# An antibody against a YcgL domain, side chain by side chain

The surface this antibody covers on its target, a YcgL domain-containing protein, is made of beta strands bordered by helices and loops. Acidic and basic side chains cluster on one part of it, while another part is more hydrophobic.

Target sequence: MYIFSVTAKTRHDIEGFSKGQEVPFIVYINFKDLYGAEKLCQIFVIKEGFYDVVIEKRKLITEKSLQDQSLVEKDKALQEALKTGYTIQLFSRH

Starting antibody Fv, heavy-chain and light-chain variable domains: VH: QVQLVQSGAEVKKPGASVKVSCKASGYTFTDADIHWVRQAPGQGLEWMGYITPDTGRTKYNEKFKGKATMTSDTSASTAYMELSSLRSDDTAVYYCARTVYTQLYLMDYWGQGTTVTVSS VL: DIVMTQSPSTLSASVGDRVTITCKASQSILFFLAWYQQKPGKAPKLLISDASILQSGVPSRFSGSGSGTEFTLTISSLQPDDFATYFCQQAYSIVPTFGQGTKLEIK

A model of the two together, with the target as the first chain:
């Protein structure tokens, strides 16, 4: 699984951000190949109504880390990504 | 060995500007971002922003927009931060720190710090 | 912003003591927590990444644990070189934030 720190501009007004304003995200992609994970990340962020997607940073979460039940229990975004293949965690105003 | 070497201490009067440099060595300068972190006397660490040397892209902490300007010179492997309209509460040590983009926002190497003193 | 809260703010201890410093995040940061040591007049030094991964050259008496929102740094037997200020930092979000610091003083 990959986690991406992402920024993108919103097409519409949303809580904490005006149309065209840059919005930060954490995006979880349950995919093993980095190139594929980056493409999926861009696709899902665009589908959610954003544009000018920039992948700022990334981190691989290893299979060993994903087997840690105390980690998985404590993080709903990780649980959703394991279940559906991805999670987009939008930050309100930072 | 990765190394970040900062410019020397500065003493400034209120209203002046200062430009701090951070020279990187031991890695490919465009493969990582440079962050700036401030520490006022007796205080904790406060993130100011970063620059991506490869593209010149910057991200600022809202508190420092209009105060700080971050730039880089890839040919010199050097990042810069300019502080404008200095006030006495800008007195602090200013650090540069590196983040590689495979480790999110981990600051693995730090410069030695640059003391900026603003006094009348 | 993700608020990082350390406790205690100051800790007095003797050489040979076991000490624990805690760090709480205002939201889950998974395990993306760093611990730094800072001595007077020096830059912060990375001790621990990813909550528990000891950096090269850091003595084995240092350890880190935690995930989600609660994290600890433990020094199993204090040495004179360990008296310093310790900071946690969340490395999860684009706006990195630090705990307020814990000053570890000789008793």
């Amino acid at each position: 699984m990959y986690i991406f720190s992402v920024t993108a501009k919103t097409r519409h007004d949303i809580e904490g951000f005006s149309k065209g304003q840059e919005v930060p995200f954490i995006v979880y992609i349950n995919f093993k190949d980095l190139y594929g994970a980056e493409k999926l990340c861009q696709i899902f962020v665009i589908k959610e109504g954003f544009y000018d997607v920039v992948i700022e940073k990334r981190k691989l979460i290893t299979e060993k880390s994903l087997q840690d039940q105390s980690l998985v229990e404590k993080d709903k975004a990780l649980q959703e990504a394991l279940k559906t293949g991805y999670t987009i965690q939008l930050f309100s105003r930072h | 060995q990765v190394q970040l070497v900062q410019s020397g201490a500065e003493v400034k009067k209120p209203g002046a500007s200062v430009k701090v440099s951070c020279k990187a060595s031991g890695y490919t300068f465009t493969d990582a971002d440079i962050h700036w972190v401030r520490q006022a006397p007796g205080q904790g660490l406060e993130w100011m922003g970063y620059i991506t040397p490869d593209t010149g892209r910057t991200k600022y902490n809202e508190k420092f927009k209009g105060k700080a300007t971050m730039t880089s010179d890839t040919s010199a492997s050097t990042a810069y931060m300019e502080l404008s309209s200095l006030r006495s509460d800008d007195t602090a040590v200013y650090y540069c720190a590196r983040t590689v983009y495979t480790q999110l926002y981990l600051m693995d190497y730090w410069g030695q710090g640059t003391t900026v003193t603003v006094s009348s | 912003d993700i608020v990082m809260t350390q406790s205690p703010s100051t800790l007095s201890a003797s050489v040979g003591d076991r000490v624990t410093i805690t760090c709480k995040a205002s939201q889950s940061i998974l395990f993306f927590l760093a611990w730094y040591q800072q001595k007077p007049g020096k830059a912060p030094k990375l001790l621990i990444s990813d909550a528990s991964i000891l950096q090269s050259g850091v003595p084995s008496r240092f350890s880190g644990s935690g995930s989600g929102t609660e994290f600890t740094l433990t020094i199993s037997s204090l040495q004179p070189d360990d008296f310093a200020t310790y900071f946690c930092q969340q490395a999860y979000s684009i706006v990195p934030t630090f705990g307020q610091g814990t000053k570890l003083e000789i008793k």

All structures and binding outcomes here are computed, not measured. Residues are numbered sequentially along each chain. Each mutant is built on, and compared with, the best design so far, called the template.

## Light-chain CDR3 and heavy-chain CDR2

What happens with Y to L at light-chain position 92?

Prediction: The mutant is predicted to bind worse. The tyrosine rests against target I26 and F91 and hydrogen bonds to target Y28 and Q89. Leucine keeps only the contact with I26. Elsewhere, heavy-chain T99 gains a hydrogen bond to target K57, and light-chain I94 leaves target E56. This partly polar site seems to need more than hydrophobic bulk.

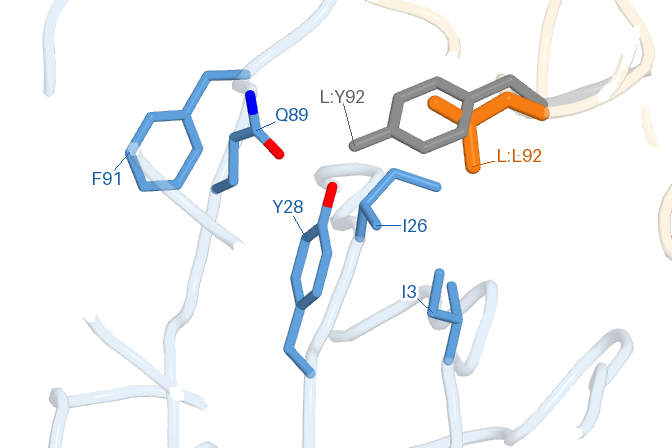
Y to L at light-chain position 92, with the old side chain gray, the new one orange, and target residues including I26, Y28, Q89 and F91 blue. Each close-up shows one of several predicted models, with close polar atoms joined by dashes; only those that persist from model to model count as bonds in the text.

How does R to W at heavy-chain position 57 fare?

Prediction: It is computed to be strongly unfavorable. The arginine forms salt bridges with target E22 and E56, hydrogen bonds to target T7 and lies against target V54. With tryptophan, the antibody cannot be placed reliably on the target, probably because a rigid, neutral ring cannot replace a flexible positive side chain between glutamates.

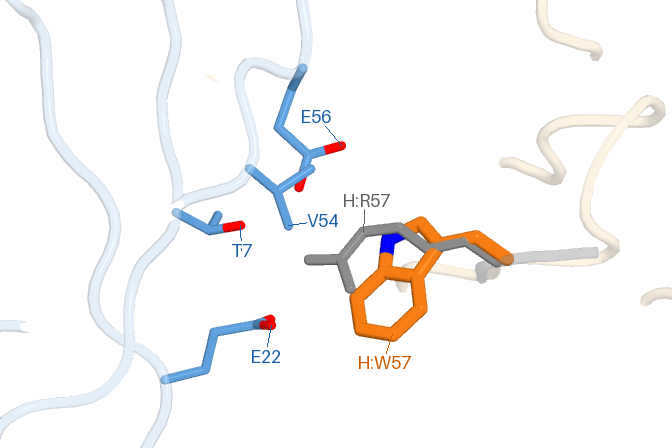
R to W at heavy-chain position 57, overlaid on the template's pose beside target T7, E22, V54 and E56.

What about Y to R at heavy-chain position 50?

Prediction: This substitution is predicted to be harmful. The tyrosine hydrogen bonds to target E56. Arginine might seem a natural partner for that glutamate, but it ends up near the positive target K57, which suggests repulsion. Despite some new packing elsewhere, the losses include the salt bridge from heavy-chain K59 to target E22 and the backbone hydrogen bond from heavy-chain L104 to target R58.

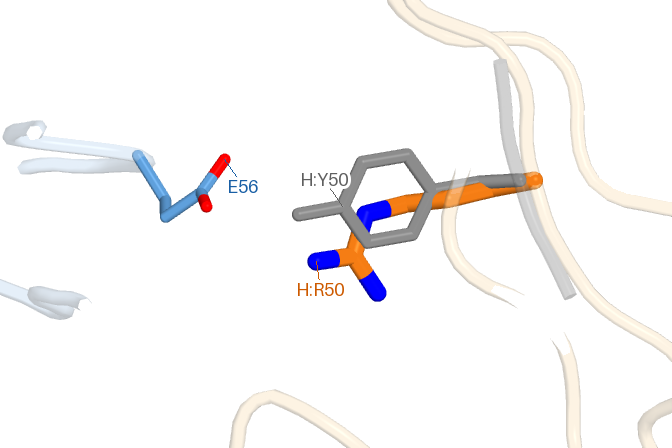
Y to R at heavy-chain position 50, with target E56.

What follows from I to Q at light-chain position 94?

Prediction: Binding is predicted to be much worse. The isoleucine in CDR3 leans on target E56, and the glutamine mutant yields no trustworthy complex. Even a charged residue offers carbon atoms for nonpolar packing, but this modest contact does not explain so large an effect.

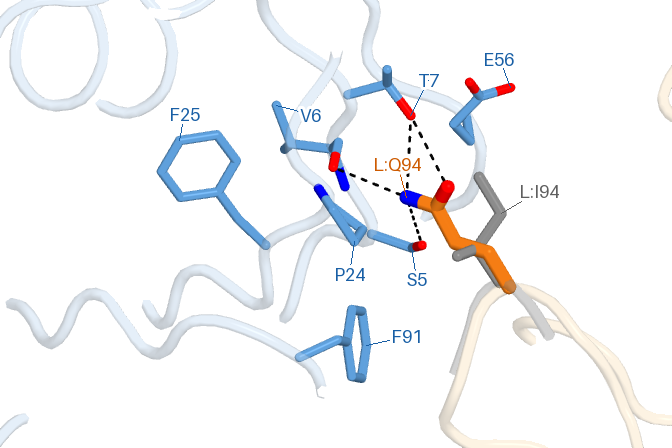
I to Q at light-chain position 94, with target residues including P24, E56 and F91.

## Charged contacts of the CDR2 loops

What does D to L at light-chain position 50 do?

Prediction: It is predicted to be very harmful. The aspartate forms a salt bridge with target K59, and with leucine no dependable binding mode emerges. Leucine is similar in size but uncharged, so it probably leaves that lysine among antibody side chains without a countercharge.

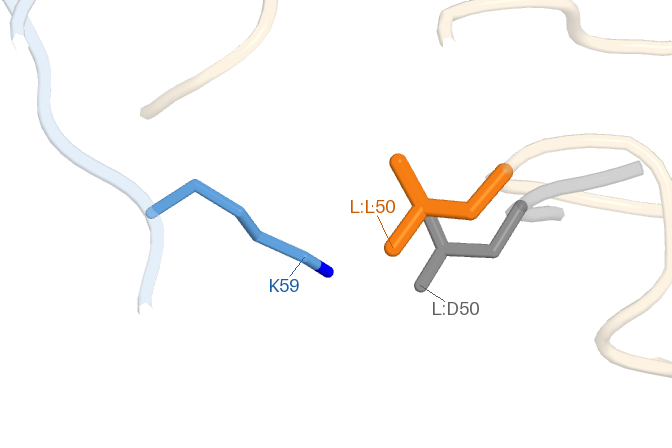
D to L at light-chain position 50, overlaid on the template's pose beside target K59.

Suppose Y to F at heavy-chain position 50, R to F at heavy-chain position 57 and S to A at light-chain position 28 come together. What then?

Prediction: The combination is computed to be highly unfavorable. It removes the hydroxyl of heavy-chain Y50 that bonds to target E56, the charge of heavy-chain R57 that pairs with target E22 and E56, and the hydroxyl of light-chain S28 that bonds to target D75. The resulting complex is uncertain. Lost polar contacts are a plausible cause, though no single substitution can be blamed.

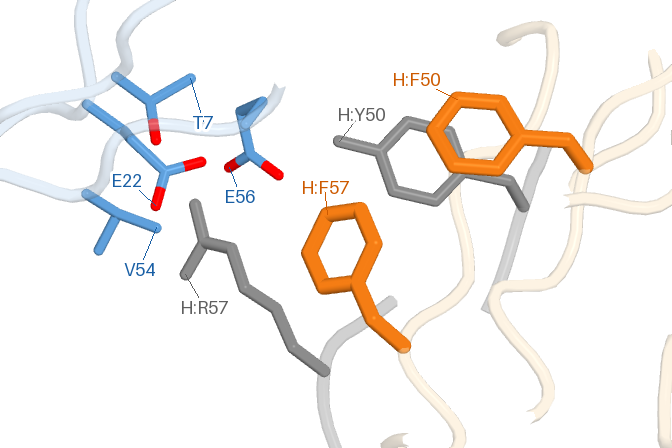
Y to F at heavy-chain position 50 and R to F at heavy-chain position 57, with target T7, E22, V54 and E56.

How does K to N at heavy-chain position 59 compare with the template?

Prediction: This mutant is predicted to bind better, and it becomes the template. The lysine's salt bridge with target E22 gives way to a hydrogen bond from asparagine to target E56. Light-chain F32 and I94 gain packing against target I61 and P24, respectively, while light-chain S67 loses touch with target L71. The salt bridge may be dispensable because heavy-chain R57 already pairs with the same glutamate.

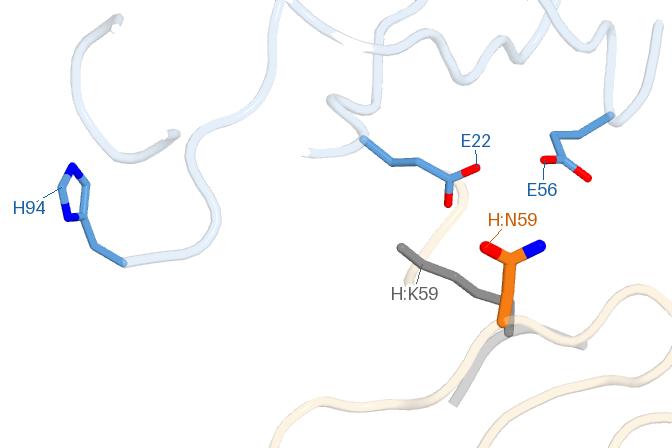
K to N at heavy-chain position 59, with target E22, E56 and H94.

## The CDR3 loops on the target's strands

What is the effect of Y to Q at heavy-chain position 101?

Prediction: The substitution is predicted to be severely harmful. The tyrosine lies against target K57 while its backbone hydrogen bonds to the backbone of target R58. With glutamine, the antibody's placement is unresolved. Glutamine could make the same backbone bond, so the ring may matter for packing or for holding the loop in shape.

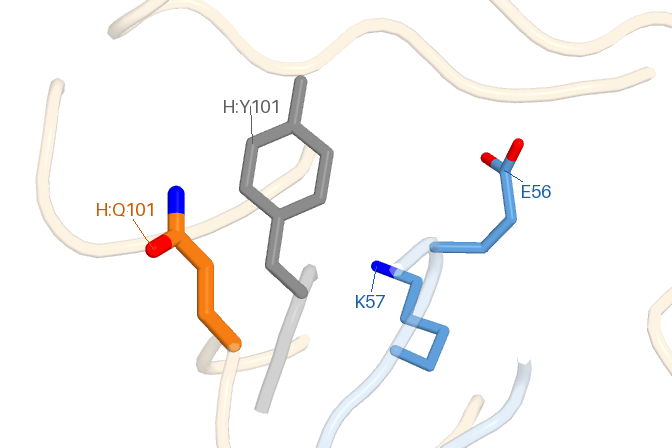
Y to Q at heavy-chain position 101, with target E56 and K57.

What comes of combining D to S at heavy-chain position 54, T to S at heavy-chain position 99 and S to I at light-chain position 93?

Prediction: Together they are computed to be favorable, and all three enter the template. Heavy-chain position 54 has no steady target contact before or after. Heavy-chain T99 only grazes target K57, whereas serine hydrogen bonds to it. Light-chain S93 touches target F91, and isoleucine extends that packing to target I26, a sensible match for a hydrophobic patch.

Meanwhile, heavy-chain R57 loses its hydrogen bond to target T7, and packing is lost between heavy-chain Y101 and target K57 and between light-chain F32 and target I61. The gains appear to outweigh these losses, but the credit cannot be divided among the substitutions.

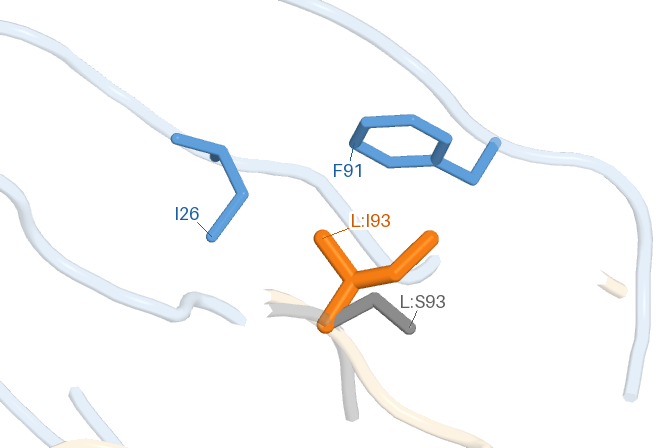
S to I at light-chain position 93, with target I26 and F91.

## Light-chain CDR1 and CDR3

Where does S to D at light-chain position 28 lead?

Prediction: The mutant is predicted to bind far worse. The serine hydrogen bonds to D75 in a target loop. Aspartate would replace that hydrogen bond donor with a negative charge facing another negative charge. Repulsion is a likely explanation, although the modelled complex is too uncertain to show it.

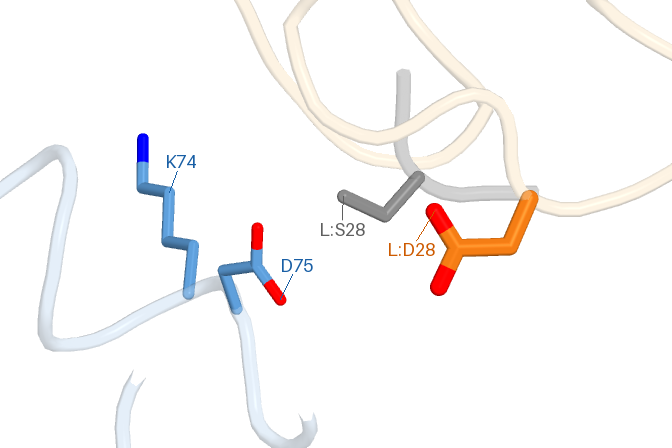
S to D at light-chain position 28, with target K74 and D75.

And L to Y at light-chain position 30?

Prediction: This is computed to be very unfavorable. The leucine nestles among target Y28, L71 and D75, where strand, helix and loop meet. No convincing arrangement is found with tyrosine, whose longer, flat side chain and polar tip may fit this niche poorly.

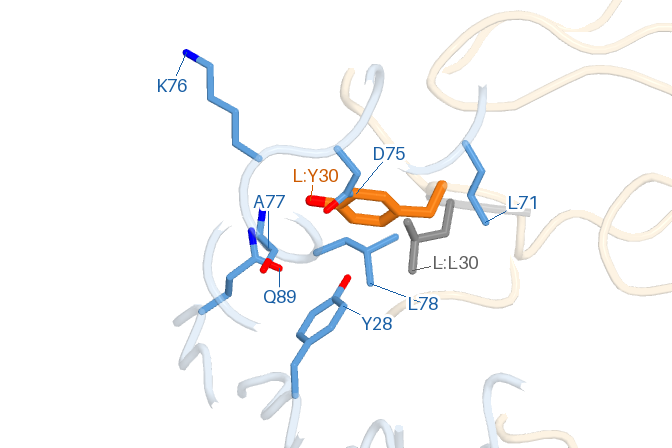
L to Y at light-chain position 30, overlaid on the template's pose near target Y28, L71, D75 and L78.

How does the interface respond to Y to H at light-chain position 92?

Prediction: Much worse binding is predicted. In this template the tyrosine contacts target I26 and hydrogen bonds to target Y28 and Q89. Histidine is also aromatic and polar, yet it gives no reliable complex. Being shorter, it may fail to reach the partners of the tyrosine hydroxyl.

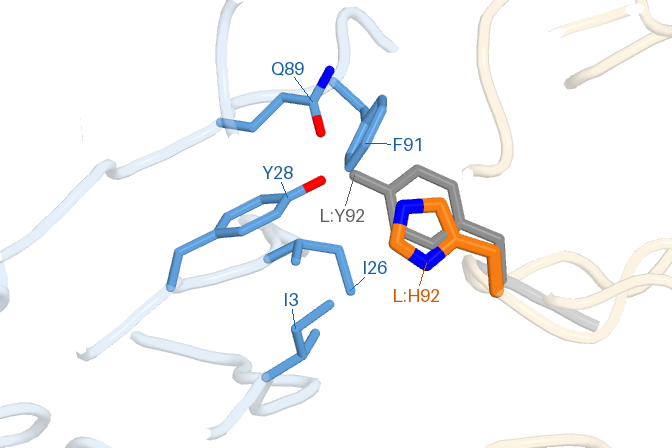
Y to H at light-chain position 92, with target I3, I26, Y28, Q89 and F91.

What if the substitution is Y to P at light-chain position 92?

Prediction: Proline is predicted to be highly harmful. It keeps contact with target I26 and adds a backbone hydrogen bond with target S5, but the bonds to target Y28 and Q89 disappear. The light chain picks up other contacts, including its I2 against target F91. On the heavy-chain side, R57 and Q103 lose packing against target V54 and K59, and Y105 loses its hydrogen bond to target S5. Proline's constrained backbone may shift the fit, on top of removing the tyrosine's reach.

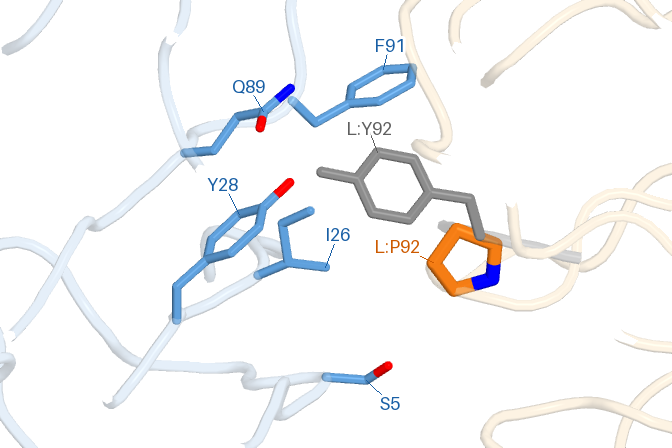
Y to P at light-chain position 92, with target S5, I26, Y28, Q89 and F91.

## Heavy-chain CDR3 along the basic strand

What results from L to Y at heavy-chain position 104?

Prediction: The change is computed to be strongly unfavorable. The leucine lies along target K57, R58 and K59 and pairs its backbone with that of R58. With tyrosine, the binding mode is in doubt. A bulkier ring might crowd the strand and pry the backbones apart.

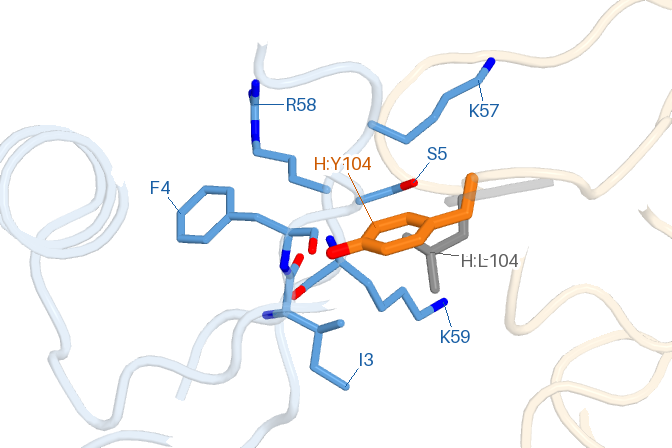
L to Y at heavy-chain position 104, overlaid on the template's pose near target I3, S5, K57, R58 and K59.

How about T to D at heavy-chain position 102?

Prediction: It is predicted to be helpful and is carried into the template. The threonine only brushes target R58 and K59, while aspartate settles against R58. A negative charge plausibly suits this run of basic residues, although the model shows packing and no salt bridge.

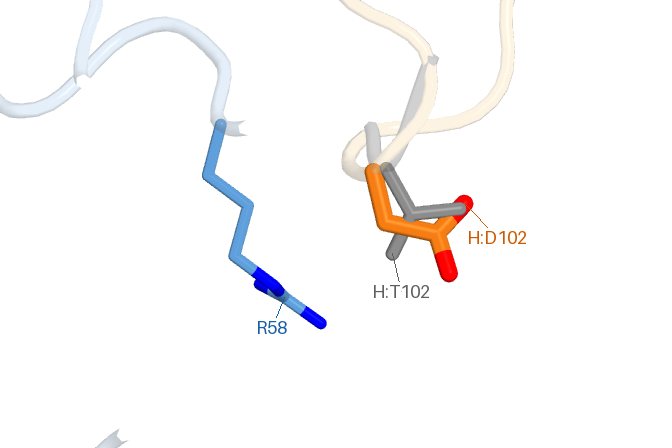
T to D at heavy-chain position 102, with target R58.

## Light-chain CDR1 beside the helices

What happens with L to K at light-chain position 30?

Prediction: This mutant is predicted to bind much worse. The leucine sits among target Y28, L71, D75 and L78, and lysine leaves the antibody without a well-defined position. Although target D75 offers an opposite charge, the cost of putting lysine in mostly hydrophobic surroundings probably dominates.

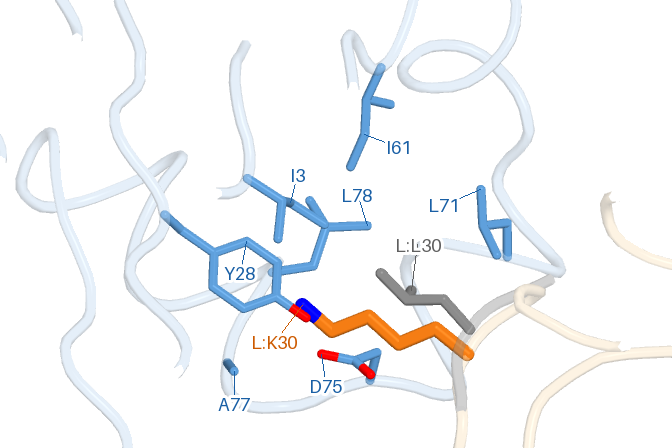
L to K at light-chain position 30, overlaid on the template's pose near target Y28, L71, D75 and L78.

## The interface as a whole

The best design of the series carries heavy-chain S54, N59, S99 and D102 and light-chain I93. It is predicted to bind far better than the starting antibody, and its interface is modelled with confidence.

Its sequence: VH: QVQLVQSGAEVKKPGASVKVSCKASGYTFTDADIHWVRQAPGQGLEWMGYITPSTGRTNYNEKFKGKATMTSDTSASTAYMELSSLRSDDTAVYYCARSVYDQLYLMDYWGQGTTVTVSS VL: DIVMTQSPSTLSASVGDRVTITCKASQSILFFLAWYQQKPGKAPKLLISDASILQSGVPSRFSGSGSGTEFTLTISSLQPDDFATYFCQQAYIIVPTFGQGTKLEIK

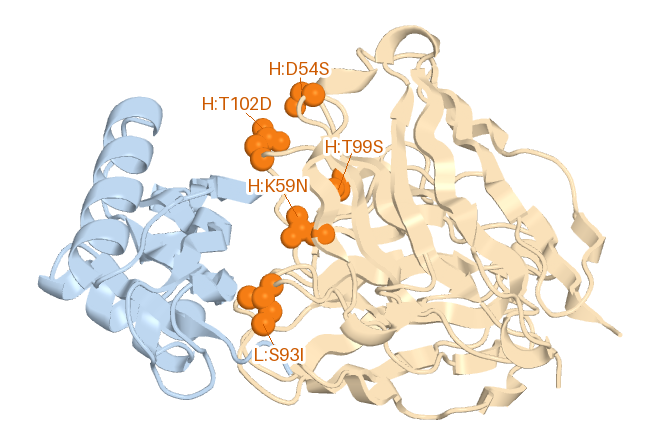
The final complex, with the target pale blue, the antibody pale orange and side chains that differ from the start as orange spheres.

Along the target's basic strand, K57 to K59, the predictions favor backbone pairing through heavy-chain CDR3, with tyrosine at position 101 and leucine at 104. They also favor aspartates at light-chain position 50 and heavy-chain position 102. Facing target E22 and E56, they favor arginine at heavy-chain position 57, supported by the neutral hydrogen bond donors Y50 and N59 of the same chain.

On the more hydrophobic side, the predictions favor leucine at light-chain position 30 and tyrosine at 92, with serine at 28 facing target D75. Light-chain I93 and heavy-chain S54 and S99 are supported only as a set.

The predictions argue against placing like charges beside target K57 or D75, removing the charge of heavy-chain R57 or light-chain D50, and putting glutamine at light-chain position 94 or heavy-chain position 101. They also disfavor a bulky ring in place of heavy-chain L104, and either a ring or a positive charge in place of light-chain L30.